Mutating a minibinder against a Rhodospirillales nucleoside-diphosphate-sugar epimerase

The target was a nucleoside-diphosphate-sugar epimerase from Rhodospirillales, or possibly one domain of it. Its binding site combined a strand available for backbone hydrogen bonds, hydrophobic patches on nearby helices, and several lysines and arginines.

Target sequence: MRGIVAVTGATGFVGAALTARLLAEGWRVRILTRRLPQAVLGPDRHVEIVLGDLDDRDALHRLVSGATAIIHCAGVVKALSPAEFATVNAGGTECLLAEAAREPAARLIHISSLAARAPHLSPYAASKRAAEEMVEARAGQRDWVILRPPAIYGPGDRELLPLFQAAKLGLVTYPAARNARVSVVHVTDLAAAIAALLDTPAWQERLIEIDDGAPAGHDWVGILSALAGACGRSPVGIRVPRPLFLPIAAAASLRASLIRRPMVLSLAKVAELYHPDWVAGGPRLTEMVNWQPAFGLAEGFRDTAAWYRRHSLL

Starting 69-residue minibinder: MSFILVFLFPFRNKDGKLVLLAYVYDAAIDDEEFRKKEQEEFLEKFKKNAEGNPKAEEMYRRLAELWRR

In silico complex, binder last:
Amino acid sequence: MRGIVAVTGATGFVGAALTARLLAEGWRVRILTRRLPQAVLGPDRHVEIVLGDLDDRDALHRLVSGATAIIHCAGVVKALSPAEFATVNAGGTECLLAEAAREPAARLIHISSLAARAPHLSPYAASKRAAEEMVEARAGQRDWVILRPPAIYGPGDRELLPLFQAAKLGLVTYPAARNARVSVVHVTDLAAAIAALLDTPAWQERLIEIDDGAPAGHDWVGILSALAGACGRSPVGIRVPRPLFLPIAAAASLRASLIRRPMVLSLAKVAELYHPDWVAGGPRLTEMVNWQPAFGLAEGFRDTAAWYRRHSLL
Amino acid sequence: MSFILVFLFPFRNKDGKLVLLAYVYDAAIDDEEFRKKEQEEFLEKFKKNAEGNPKAEEMYRRLAELWRR
């Protein structure tokens, strides 16, 4: 029986895939959650539930007590205000680190985002960078690493679903800079990368941006081609220029404020959408741990589309 | 990091005027009833504007079928 891995955000898209992978590799998994999740409990009895959230010191103490490693995935990608992003993403990280100080031998894997490399673009990006700064300042002498995944997709993902639906309809209209390039990663490859980090005795880099093995990322010609292969139809792609998109974003931002609902689309998000370079760079994870991505874009989109079809979403 | 996608449907209505319908899909909405309500409102607007244009009516029908699943 391997040690205990403490996981925040385990009921989310990434966390569920991560938990399944860790259990398959013989880890005991302890998760922090606000309510009992059905999807995480599966038939494997090696999952321990800690009820609470990131501002609950007693829950965080129980979460990290005796842990071999801590994987911090919790955070929000949308909020009504910059303060909410900062409170959850940076403040939650600070609270976790304060309790982790009682377990200095526990290794720390902090799940950030490529957005953190450009904190000036949005409050979300700033909050992710601030959380990284908390790790850098407060993780102490323990082994720690910050992992910056790009856009994550795969079975269970709901954020790319509309892209596949648009492709099935034959027309994909996308808000992007003219020569935009992005990295992506399949969720099972991300979970495998995290598990491979746990199997690696010493981490030589403190900050890693990961991808799917495409060192220049993907442009929209490549994305549309992968959609065509996955959906069996070659969609027409039309880029939406920023000036045309701005009125749409302004209306959505005003509506979200009026109905008091968080949403991803806002005026602040527009800067992220039109940033031309979201390609992962820097030190390569494949040279540091025993891990290779299994899914390139075409295979990953086919796998994801198959899941959507099985669940009557496509 | 998440993508924001937009469904845009340009066509000419029965009066010959250019119509551009836009729907922003926010996949992070956990409230399924709210999402279905927003989609139904968009579909009603689409149906009304597509009247008299067979290609637009077909696109409306395909979108409606897809979103009812």

All structures and changes in binding described here were computed, and none was checked by experiment. Each round mutated the parent sequence, meaning the best binder up to that point, and was compared with it.

1. L8→I changed a residue in the binder's first strand that rested against target T173. The predicted interaction benefited, and this variant became the parent sequence. I8 kept the T173 contact, while binder F3 gained one with target W220. Isoleucine is β-branched and generally suits strands, so it may have steadied this segment.

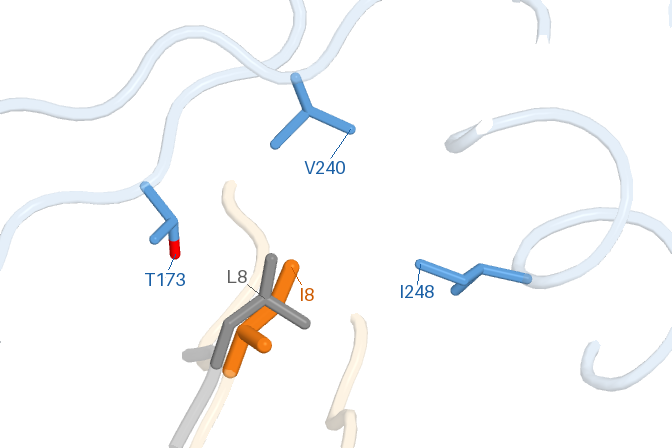
L8→I is shown with the old side chain in gray, the new one in orange, and target T173, V240 and I248 in blue. Each close-up shows one of several predicted models, with close polar atoms joined by dashes; the text follows the consensus of the predictions, so the two can differ.

2. This round looked at D30→M, in a binder loop where the aspartate had no lasting target contact. The prediction was reduced binding, so the mutation was dropped. M30 lay against target K78, and binder F3 lost contact with target A151. Giving up a negative charge near a lysine may have cost more than the new packing returned.

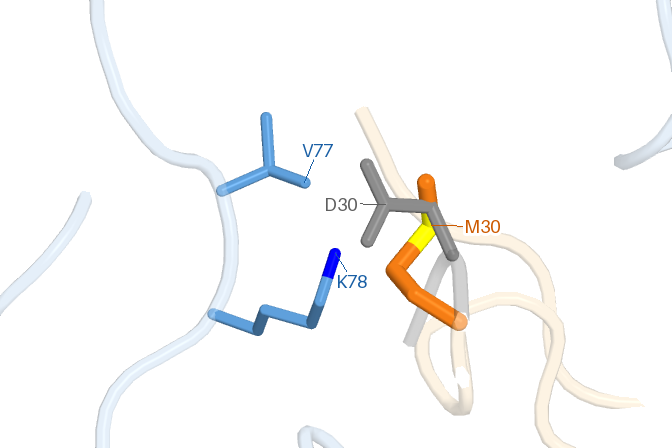
D30→M is shown beside target V77 and K78.

3. S2→Y and L63→M came together. In the binder's N-terminal loop, S2 had hydrogen-bonded to target K269, while L63 in its second helix only grazed target L169. Following these mutations, the modelled complex was about equally stable, and neither was kept. Y2 met target V77 and E159, and M63 settled against L169. The added packing may simply have offset the lost hydrogen bond.

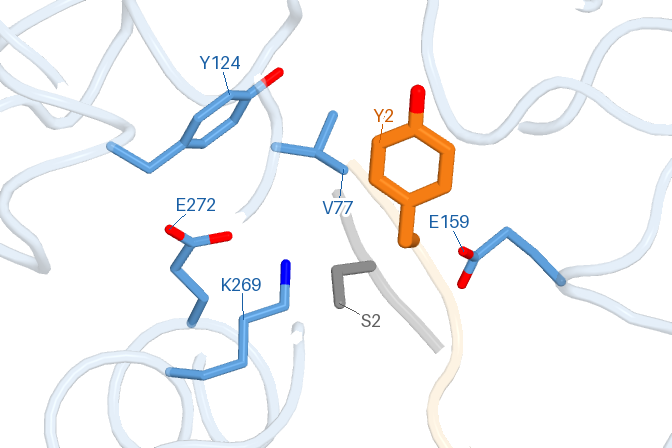
S2→Y is shown among target V77, Y124, E159, K269 and E272.

4. F7→K replaced a ring in the binder's first strand that sat against target P162, Q165, A166 and L169. In the model it appeared strongly unfavorable to binding, and the parent sequence stood. K7 retained only P162. Binder R62 also lost its hydrogen bond to the L169 backbone, though binder F34 gained contact with target I259. The likely problem was putting a charge on a mostly hydrophobic patch that the ring had covered.

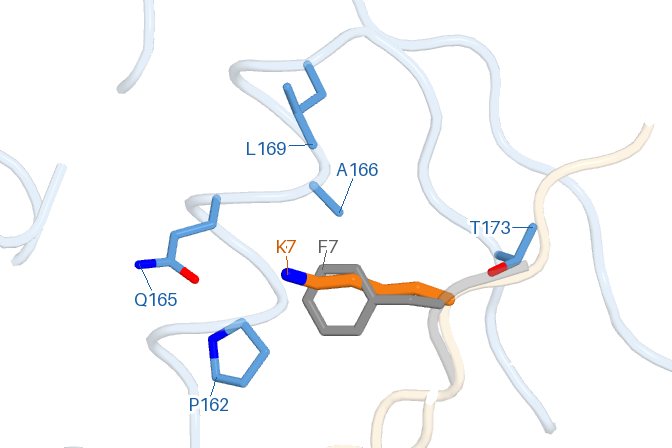
F7→K is shown with target P162, Q165, A166, L169 and T173.

5. L66→Q altered the binder's second helix, where the leucine nestled against target Q165, L169 and L314. This variant was predicted to underperform the parent sequence and was discarded. Q66 only brushed target Q165, K168, L313 and L314. Elsewhere, binder S2 gained a backbone hydrogen bond to target K269, and binder F3 traded target W220 for E159. A polar amide was probably a poor partner for the target's leucines.

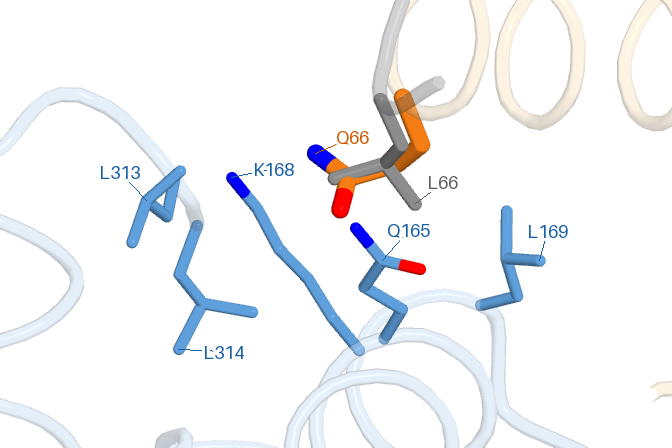
L66→Q is shown near target Q165, K168, L169, L313 and L314.

6. S2→W was paired with A28→L, both in binder loops. S2 had hydrogen-bonded to target K269, and A28 had lightly touched target V264. The predicted interaction was essentially unaffected, so the parent sequence stayed. W2 made only glancing contact with target V182, K269 and L273. L28 leaned on target V77 and K78, with a backbone hydrogen bond to K78. Binder F3 lost target W220, and binder R35 was no longer near the like-charged target R158. Gains and losses may have cancelled.

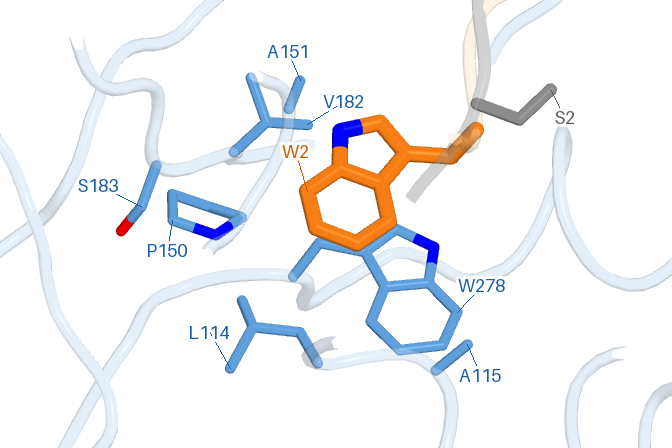
S2→W is shown with target residues including A151, V182 and W278.

7. E32→A removed a charge from the binder's first helix, at a position with no persistent target contact. The computed call was weaker binding, and E32 was retained. A32 had no regular partner either, and the only change was that binder R35 no longer sat near target R158. The contacts did not explain the result, although losing a negative charge might matter near such a basic site.

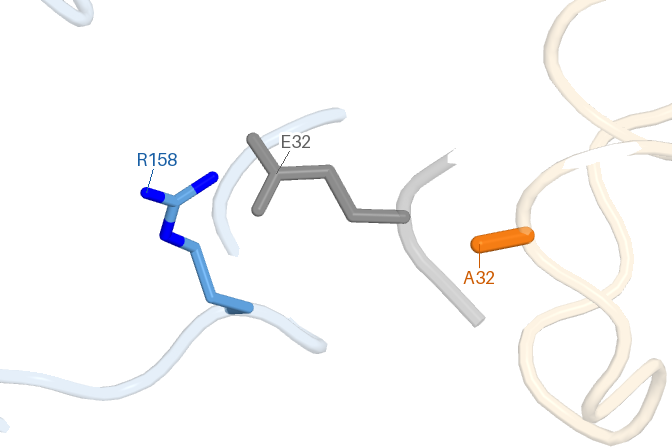
E32→A is shown with target R158.

8. A28→L was tried alone, replacing the loop alanine that skimmed target V264. Afterward the complex was predicted to be about as stable as before, and the mutation was not adopted. L28 reached target V77, K78 and E159 and made a backbone hydrogen bond to K78. Binder R69 gained target S312, binder F3 lost target A151, and binder R35 again parted from target R158. Extra contact here apparently brought no net benefit.

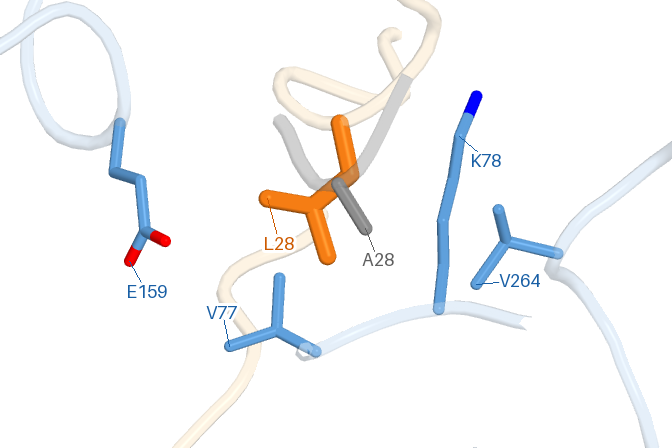
A28→L is shown among target V77, K78, E159 and V264.

9. I29→N, in a binder loop, came with F34→E in the first helix. I29 had only just reached target R261, while F34 lay against it. The pair seemed favorable to binding in the model, and both mutations entered the parent sequence. N29 lightly touched target K78, and E34 just brushed R261, so closer contact did not explain the gain. Polar and acidic side chains may suit these basic surroundings better, but neither mutation was tested alone.

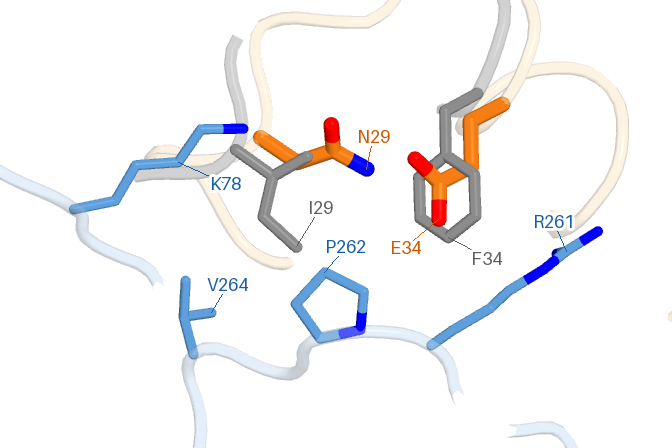
F34→E and I29→N are shown with target K78, R261, P262 and V264.

10. I4→V and D26→K changed binder loop residues: I4 had rested on target K269 and L273, and D26 on target V264. This binder fell far short of the parent sequence in predicted binding and was set aside. V4 kept only L273, K26 found no steady partner, and binder I8 lost its backbone hydrogen bond to target T173. Charge reversal near the target's basic residues was a plausible cause, though the smaller valine could have contributed.

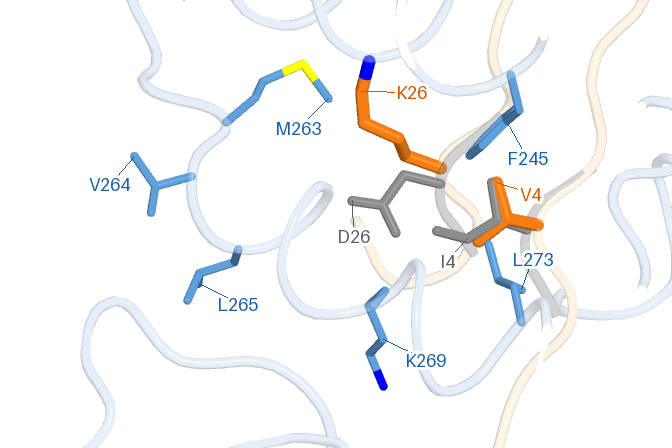
I4→V and D26→K are shown with target residues including V264, K269 and L273.

11. L5→Y enlarged a residue in the binder's first strand that contacted target P162 and L163. The computed interaction improved, and Y5 was carried forward. It kept those contacts, extended to target A166, V172 and T173, and hydrogen-bonded to both the backbone and side chain of T173. Binder F3 gained a backbone hydrogen bond to target E159 and lost target A151. The ring probably filled more space while its hydroxyl anchored it to the target strand.

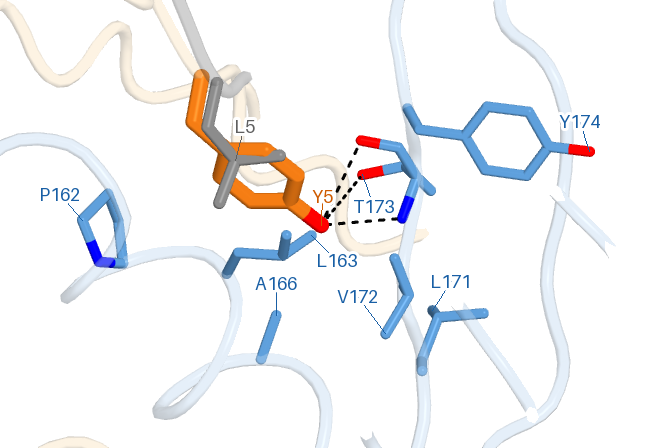
L5→Y is shown with target residues including P162, L163, A166, V172 and T173.

12. I4→A and D30→N were combined in the binder's loops. I4 had contacted target L265 and K269, and D30 had grazed target K78. The prediction was little change in binding, so neither was kept. A4 held only L265, and N30 had no lasting contact. Binder V6 gained target I248, binder F7 gained target Q165, and binder D26 formed a salt bridge with K78. However, binder Y5 lost target V172, and Y5 and V6 each lost a hydrogen bond to target T173. These shifts may have balanced out.

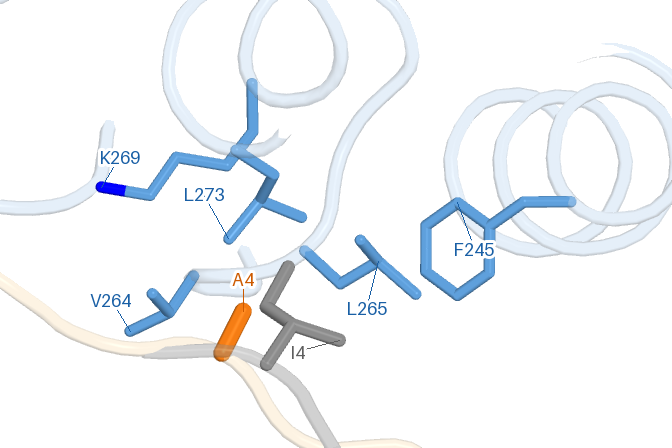
I4→A is shown with target F245, V264, L265, K269 and L273.

13. D26→E accompanied L66→P. The binder's loop aspartate had hydrogen-bonded to the backbone of target V264, and its helical leucine had fitted against target Q165, L169 and L314. Following the pair, the modelled complex was far less stable, and both were rejected. E26 formed a salt bridge with target R261 and contacted target M263 and V264, while P66 only skimmed target Q165, S312 and L313. Binder L63 gained L169, but binder A22, E41 and R62 lost interactions with target I248, R255 and the L169 backbone, respectively. Proline may have disturbed the helix as well as removing hydrophobic contact, although D26→E could share the blame.

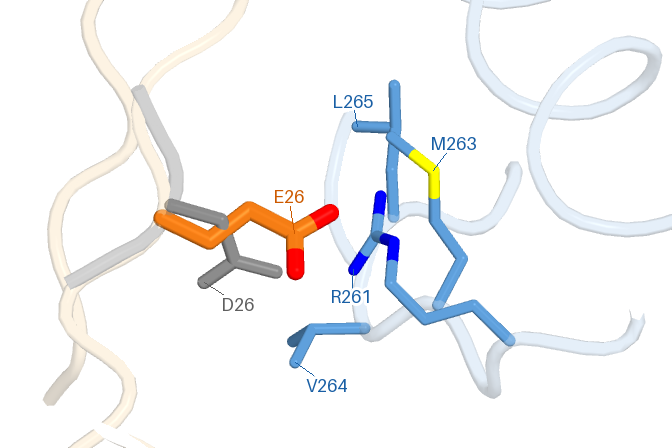
D26→E is shown beside target R261, M263, V264 and L265.

14. A28→L was tested in the updated parent sequence, where the loop alanine contacted target K78 and V264 and made a backbone hydrogen bond to K78. The variant roughly matched its parent in predicted binding and was not kept. L28 added target V77 but lost that hydrogen bond. Binder M1, E34 and L63 gained interactions with target S113, R261 and L169, respectively, while binder V24, E41 and R62 lost theirs with target A252, R255 and K168. Again, extra bulk seemed to redistribute contacts without a net gain.

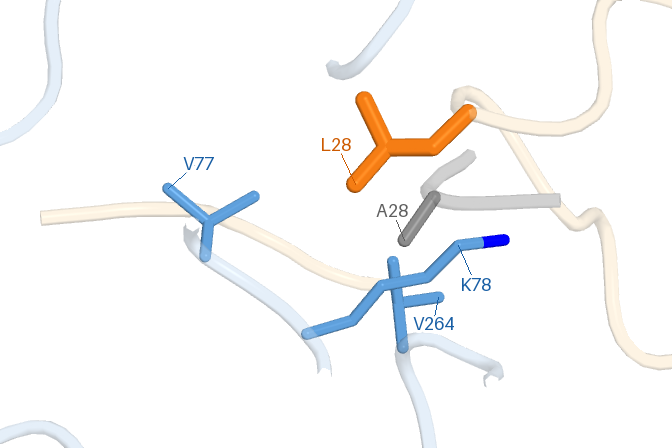
A28→L is shown next to target V77, K78 and V264.

The best design came from round 11 and carried L5→Y, L8→I, I29→N and F34→E. Its predicted binding was far better than that of the starting design, and its interface was modelled with confidence.

Final sequence: MSFIYVFIFPFRNKDGKLVLLAYVYDAANDDEEERKKEQEEFLEKFKKNAEGNPKAEEMYRRLAELWRR

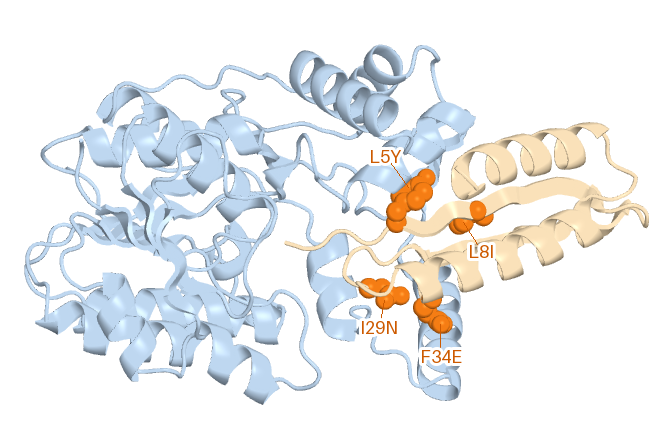
The final complex is shown with the target in pale blue, the binder in pale orange, and side chains that differ from the start as orange spheres.

For this target, the predictions favored a binder strand whose backbone hydrogen-bonds to target T173. Along that strand they preferred tyrosine at position 5 to combine packing with hydrogen bonds, phenylalanine at 7 to cover target P162 and A166, and isoleucine at 8. On the binder's second helix they favored a hydrophobic leucine at 66, facing target L169 and L314.

Around the target's basic residues, the predictions favored a largely polar, acidic binder surface: D26, D30, E32 and the N29/E34 pair, with E38 and E41 forming salt bridges to target R255. They argued against lysine at binder position 7, glutamine at 66, methionine at 30 and alanine at 32, and against the combinations V4/K26 and E26/P66. Larger side chains at binder positions 2 and 28 brought no predicted advantage in the variants tried.